Side-chain substitutions in a minibinder against an AsnC/Lrp ligand binding domain protein

The site posed a mixed chemical problem. It offered a strand edge with backbone groups available for hydrogen bonding, and beside it a helical surface where aromatic rings lay among charged side chains. A binder had to cover both without stranding polar groups away from water. The target was a transcription regulator AsnC/Lrp ligand binding domain-containing protein from Bdellovibrionota, and the sequence used may be one domain of it.

Target sequence: MQNEWIAQVHVKWTKDAPVWENWAWLQDWKEVKWAGSSMGEWDMILWVDVQSPKDLESFVHDKLWAKKWVSETKSTWTKEVWSQQASA

Starting binder, 65 residues: SPDRFDINAVLIGRRKSDLDGEPVEPRFSAIASGVTSLQAIDMVQEAFDPYEPDYFEIRLRALEN

The predicted pose of the binder on its target:
């Protein structure tokens, strides 16, 4: 079965990364459908709507690695098998 | 932006020429150190091109200056 690709990108910031008071700048990244702040090895998780591994890597290169505050990324392929509607 | 990266990539999938076949171990399963961003993109594109992926993971880490 072919589903739309849903990719996850985990991001680790540099120590000099800014502390953002809001995340509205993410709207400039049209490929990003969801973003979360996380604890542990990774600082941010993005769900990215792309059509191929090539497009995913282009997004990571052009958007994430253009930023000074990114020190590591991990991109994975995800197929949605189920989701619950967002709570109110 | 960082000039050099460590890259680790894994793909599990079927060859596009044999989509009814079993998933194969990745052909691109490499750790490379000291590559540029262009080299990393080229490596991923070349390694993934023959496959329809079921799963992939690409890890990039900037090398400190």
């Amino acid at each position: 079965m072919q589903n739309e690709w849903i990719a996850q990108v985990h991001v680790k910031w540099t120590k000099d990364a800014p502390v953002w008071e809001n995340w509205a700048w993410l709207q400039d990244w049209k490929e990003v459908k969801w973003a979360g702040s996380s604890m542990g090895e990774w600082d941010m998780i993005l769900w990215v709507d792309v059509q191929s591994p090539k497009d995913l890597e282009s997004f990571v290169h052009d958007k994430l690695w253009a930023k000074k505050w990114v020190s590591e990324t991990k991109s994975t392929w995800t197929k949605e098998v189920w989701s619950q509607q967002a709570s109110a | 932006s960082p000039d050099r990266f460590d890259i680790n990539a894994v793909l599990i999938g079927r060859r596009k020429s044999d989509l009814d076949g079993e998933p194969v171990e990745p052909r691109f399963s490499a750790i490379a150190s000291g590559v540029t961003s262009l080299q990393a993109i080229d490596m991923v594109q070349e390694a993934f091109d023959p496959y329809e992926p079921d799963y992939f993971e690409i890890r990039l880490r900037a090398l400190e200056n």

In the starting model, the binder's third strand paired with the target strand from S71 to W77, while its first helix lay against target K54 and H61. All structures and outcomes were computed rather than measured, each effect coming from a comparison of predicted interfaces. Every mutant was made from the best design so far and judged against it, and substituted positions always refer to the binder.

1. The first mutant changed I to A at position 41, in the first helix, where the isoleucine had rested against target H61. The modelled interface improved, and A41 was carried forward. Alanine only grazed H61, but binder V44 now met target E57 and binder L60 reached target H61. Removing a bulky, branched side chain probably let its neighbours settle closer.

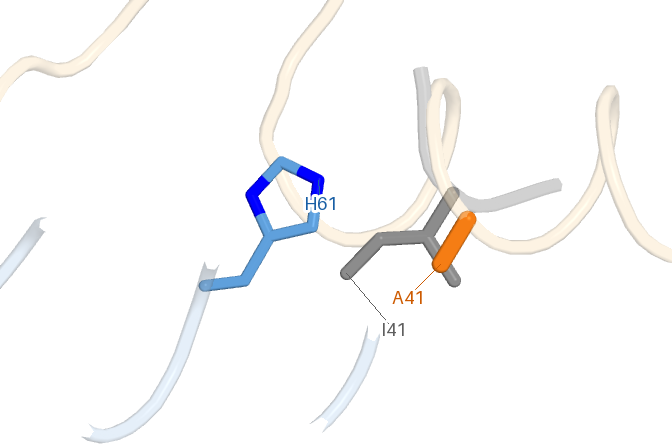
I to A at position 41 beside target H61, with the old side chain gray, the new one orange and target residues blue. In every panel, a dashed line is a polar contact in that particular model; the text counts only contacts that most of the models share.

2. Two substitutions came together in the third strand, Y to R at position 55 and R to L at position 61. The tyrosine had brushed target T76 and W77, and the arginine had lain against target E72. This mutant ranked lower and could not be placed reliably on the target. Losing a positive charge beside E72 may have hurt, but neither substitution was tested alone.

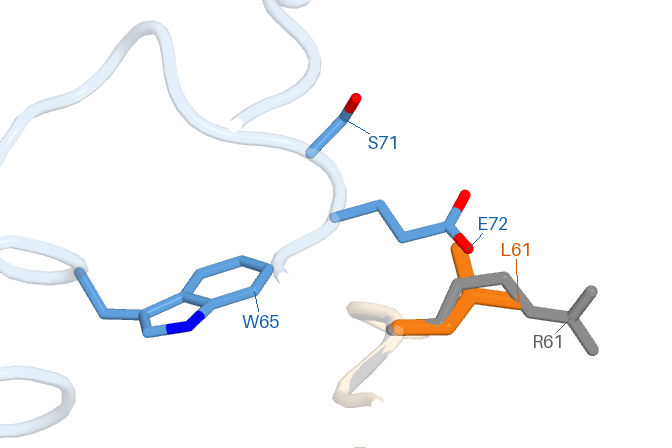
R to L at position 61, with target W65, S71 and E72.

3. In the first helix, S to R at position 37 was paired with V to I at position 44. The serine had hydrogen-bonded to target H61, and the valine had touched target E57. The calculation disfavored the pair and gave no dependable binding arrangement. Both side chains grew, so crowding was a plausible cause, though their shares could not be separated.

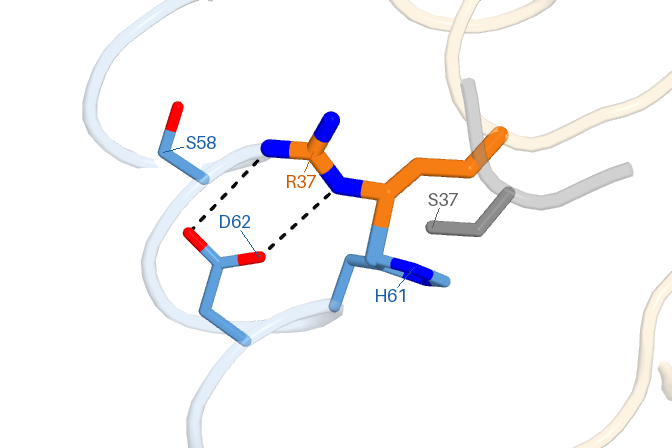
S to R at position 37, with target S58, H61 and D62.

4. The substitution S to L at position 37 removed the hydroxyl that had bonded to target H61. Computed binding went up, making this the best design so far. Leucine lay against H61, while binder Q45, F48 and L60 lost their respective contacts with target K54, P53 and H61. Nonpolar cover for the histidine ring apparently outweighed those losses in this background.

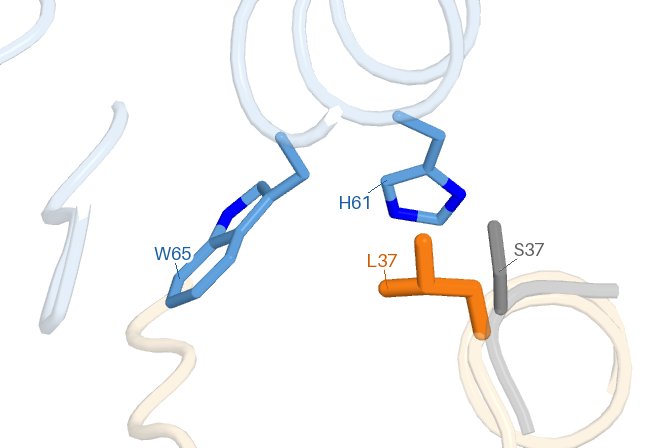
S to L at position 37, with target H61 and W65.

5. Further along the helix came Q to F at position 45, where the glutamine no longer had a consistent partner on the target. The mutant ranked lower. Phenylalanine reached target K54 and E57, and binder Y55 picked up target T78. The ring may have shielded charged groups from water without offering them a polar partner.

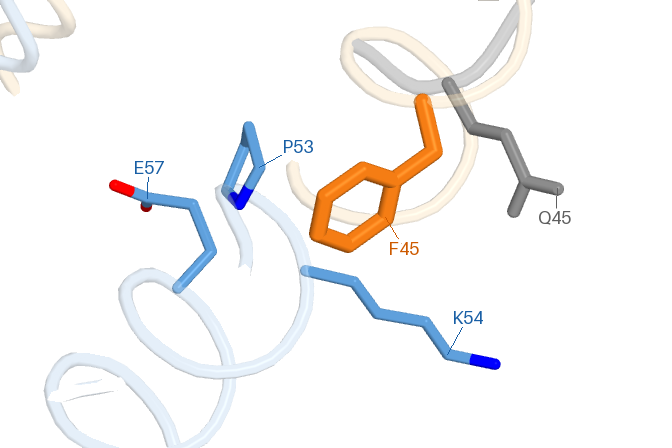
Q to F at position 45, with target P53, K54 and E57.

6. On the third strand, F to V at position 56 replaced a ring nestled among target P53, L56, T76 and W77. The modelled interface deteriorated. Valine touched P53 and W77 and made a backbone hydrogen bond with the latter, but missed target L56 and T76. Binder E57 also lost target T76. Valine was probably too short for this largely hydrophobic patch.

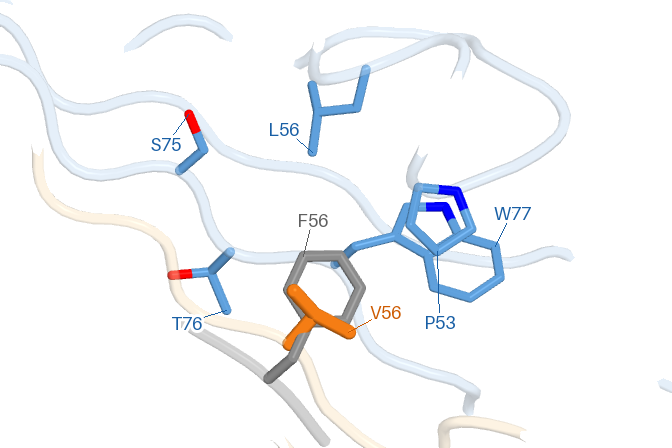
F to V at position 56, with target P53, L56, S75, T76 and W77.

7. This mutant carried A to P at position 32, a loop site with no regular contact with the target. Computed binding went down, and the substitution was set aside. Proline found no partner either, so the contacts did not explain the result. Its ring restricts the backbone, which might have changed how the loop positioned the helix.

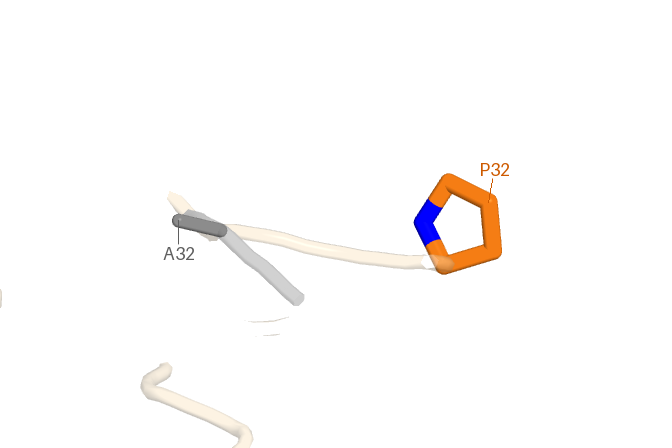
A to P at position 32, with the old binder laid onto the new pose and no target residue near enough to draw.

8. The substitution D to M at position 54 removed a third-strand charge that had only skimmed target W5. It was disfavored by the calculation. Methionine made equally little of W5, and binder R59 slipped away from target K74. The likely cost was a greasy side chain with almost nothing to bury itself against.

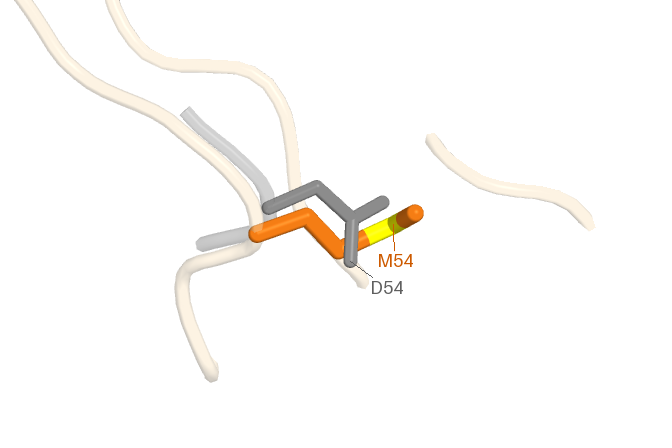
D to M at position 54, with no target residue near enough to draw.

9. Next came L to N at position 60, where the third-strand leucine had leaned on target W65 and paired its backbone with target T73. Computed binding fell sharply, and the model could not settle on a placement. Asparagine is close to leucine in size but polar, which suggested that the surface beside W65 needed a hydrophobic partner.

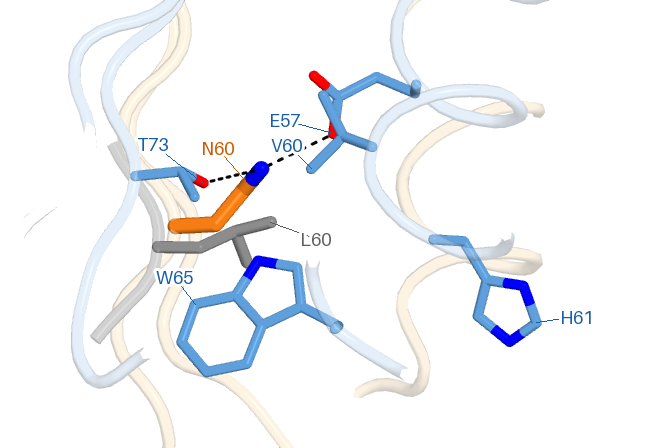
L to N at position 60, with target E57, V60, H61, W65 and T73.

10. With F to Y at position 56, a hydroxyl was added to the ring that touched target P53, L56, T76 and W77. The mutant ranked far lower, and no trustworthy complex emerged. The patch may have offered neither room nor a hydrogen-bond partner for the extra oxygen.

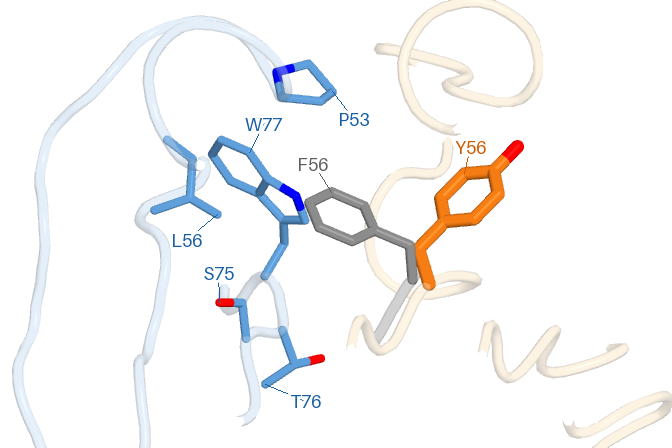
F to Y at position 56, with target P53, L56, S75, T76 and W77.

11. Midway along the third strand, I to L at position 58 altered a residue that had contacted target E57 and shared backbone hydrogen bonding with target S75. The modelled interface deteriorated greatly, leaving the binder's position uncertain. Since these side chains are isomers, shape was the probable cause. Isoleucine branches next to the backbone, which suits a strand and puts its bulk in a different place.

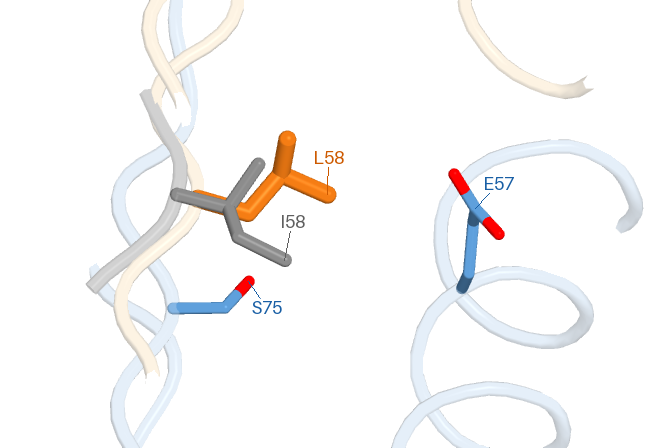
I to L at position 58, with target E57 and S75.

12. Another mutant made L to W at position 60, replacing the leucine that sat against target W65 and was backbone-bonded to target T73. The calculation strongly disfavored it and yielded no reliable docking. The indole was presumably too large. Together with the asparagine result, this implied that both size and nonpolar character mattered here.

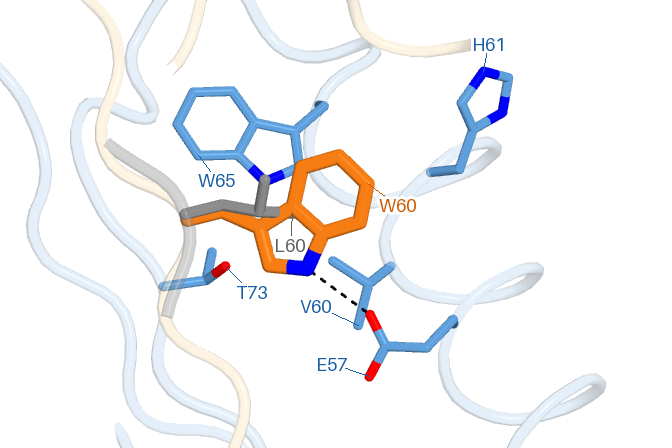
L to W at position 60, with target E57, V60, H61, W65 and T73.

13. Here L to S at position 37 accompanied F to L at position 56. The old leucine had covered target H61, and the phenylalanine had met target P53, L56, T76 and W77. Computed binding went down. Serine still touched H61, now joined by binder F5 and L60, while the new leucine contacted P53 and W77 and bonded to the W77 backbone. Both side chains shrank, possibly burying less surface, but neither could be blamed alone.

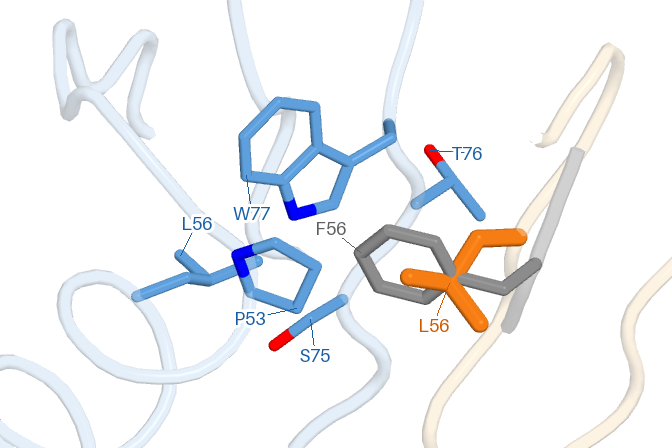
F to L at position 56, with target P53, L56, S75, T76 and W77.

14. This mutant combined A to P at position 32, clear of the target, with F to L at position 56, where the ring had spanned target P53, L56, T76 and W77. It ranked higher, and both substitutions were kept. Proline stayed out of contact, while leucine touched P53 and W77 and paired with the W77 backbone. Binder R59 moved away from the like-charged target K74. Comparison with mutant 7 showed leucine to be preferred over phenylalanine when P32 was present, perhaps because it better fitted a binder with a stiffer loop.

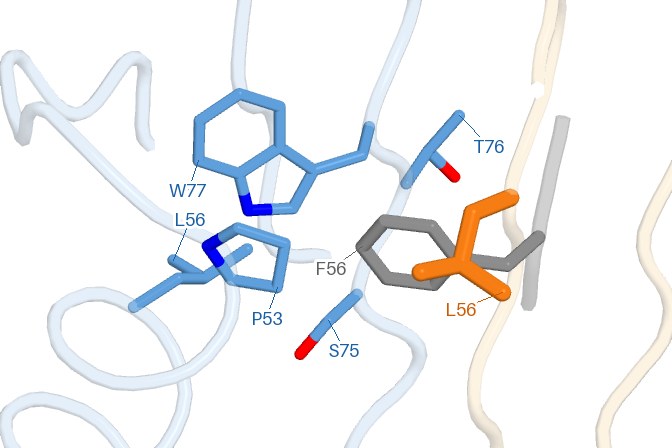
F to L at position 56, shown among target P53, L56, S75, T76 and W77.

15. On that background, L to S at position 37 was made alone, removing a leucine that now touched both target H61 and W65. The modelled interface improved, giving a new best design so far. Serine contacted W65, binder L38 and A41 reached target E57, and binder R59 returned to target K74. The smaller residue may have let the helix sit closer. This mutant differed from mutant 13 only by P32, so the proline helped here, and the reversal of mutant 4 suggested that the preference at position 37 depended on the rest of the binder.

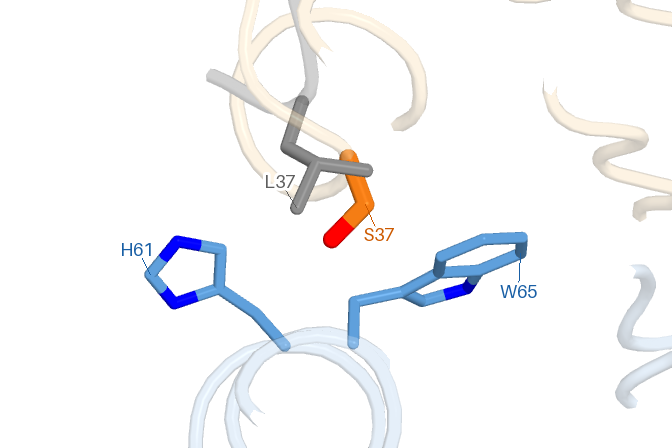
L to S at position 37, with target H61 and W65.

16. The substitutions S to V at position 1 and L to Q at position 56 were made together. The terminal serine had lightly brushed target W65 and A66, and the leucine had touched target P53 and bonded to the backbone of target W77. The pair ranked lower. Valine had no lasting contact, and glutamine kept the backbone bond but lost P53. Binder R59 and L60 also parted from target K74 and W65, respectively. A polar amide at the hydrophobic patch was the likelier cause, though it was not isolated.

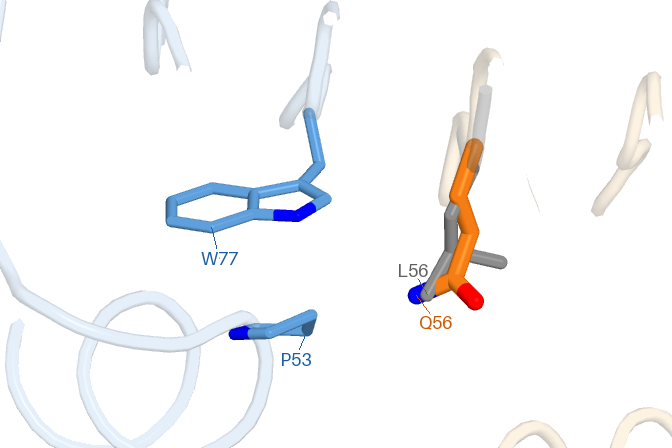
L to Q at position 56, with target P53 and W77.

17. With S to G at position 1, the terminus gave up the side chain that had grazed target W65 and A66. Computed binding was essentially unchanged, and serine was retained. Glycine did not engage the target, and binder L60 lost its contact with target W65 at no evident cost. The terminal side chain seemed to contribute little.

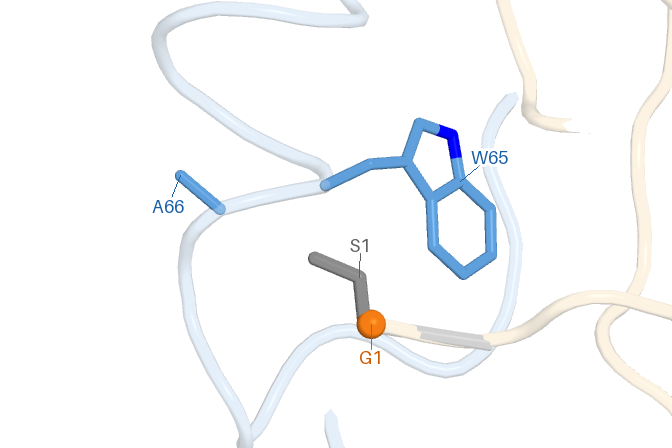
S to G at position 1, with target W65 and A66.

18. This mutant joined S to V at position 37 with D to M at position 54. The serine had touched target W65, and the aspartate by now shared a backbone hydrogen bond with target K79. The modelled interface deteriorated severely. Valine met target H61 instead, and methionine lost the K79 bond and only skimmed target W5. Binder L38 shifted from target E57 and H61 to S58, and binder Y55 left target T78, although binder F5 and D42 gained contact with target H61 and K54, respectively. Both helix and strand appeared disturbed. Methionine had been disfavored before, but valine's share remained unknown.

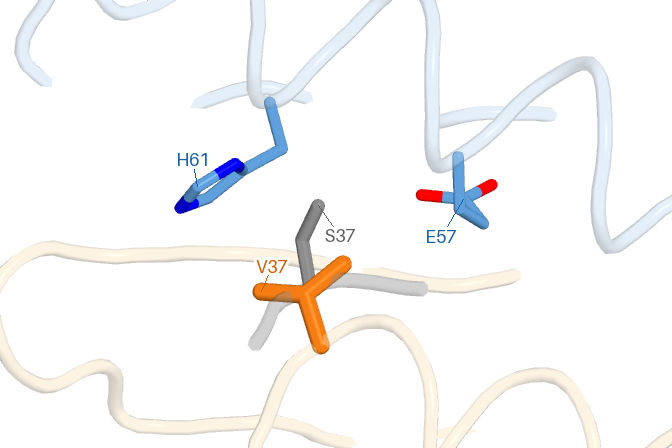
S to V at position 37, with target E57 and H61 and the old binder laid onto the new pose.

19. In the helix, D to V at position 42 was combined with the strand substitution L to Y at position 56. The aspartate had formed a salt bridge with target K54, and the leucine had met target P53 and the backbone of target W77. Computed binding dropped steeply. Valine found no partner, while tyrosine kept the backbone bond and touched target P53, L56 and W77. Binder S37 traded target W65 for a hydrogen bond to H61, and binder L38 and D54 lost target E57 and K79, respectively. The missing salt bridge and the tyrosine, already disfavored in mutant 10, could both have contributed.

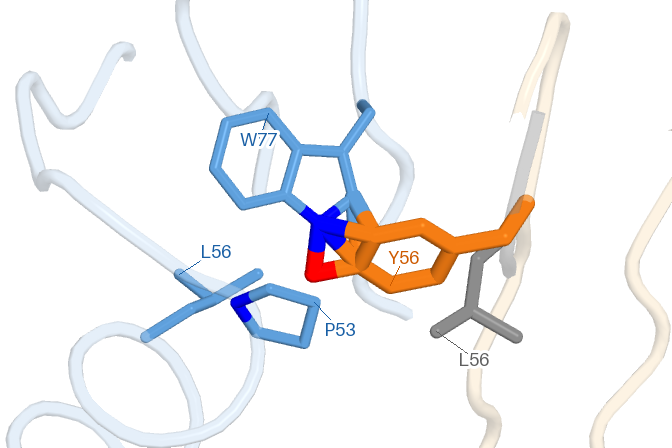
L to Y at position 56, with target P53, L56 and W77.

The best design overall was mutant 15, which ranked far above the start and had a confidently predicted interface. It carried A to P at position 32, I to A at position 41 and F to L at position 56, with position 37 back at serine.

Final binder sequence: SPDRFDINAVLIGRRKSDLDGEPVEPRFSAIPSGVTSLQAADMVQEAFDPYEPDYLEIRLRALEN

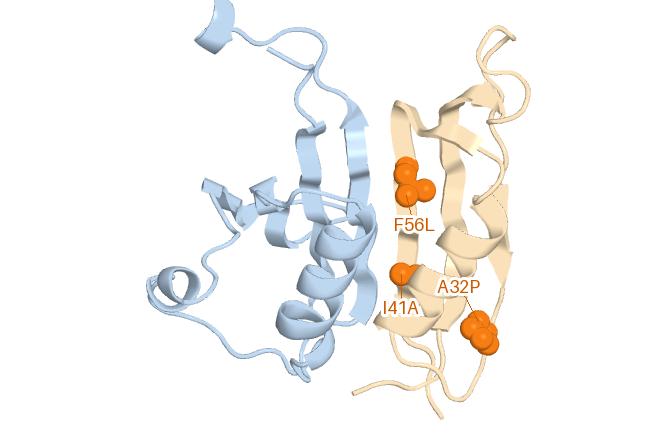
The whole final complex, with the target pale blue, the binder pale orange and side chains that differ from the start as orange spheres.

The predictions favored a binder built on strand pairing, with the backbones of its positions 54, 56, 58, 60 and 62 bonded to target K79, W77, S75, T73 and S71. Along that strand they preferred closely fitted nonpolar side chains: isoleucine at 58, leucine at 60 beside target W65 and, given proline at 32, leucine at 56 against target P53. Binder P2, F5 and A62 also gathered around W65. Salt bridges joined binder R59 to target E41 and E72, and binder D42 to target K54, though their value was never tested separately.

On the helix, the calculation favored a small residue at 41 and, once binder P32 and L56 were present, serine at 37, so positions 32, 37 and 56 were best judged together. The choices to avoid in these predictions were tyrosine, valine and probably glutamine at 56, altered branching at 58, a polar or oversized residue at 60, methionine at 54, and an aromatic ring at 45 against the target's charged helix surface.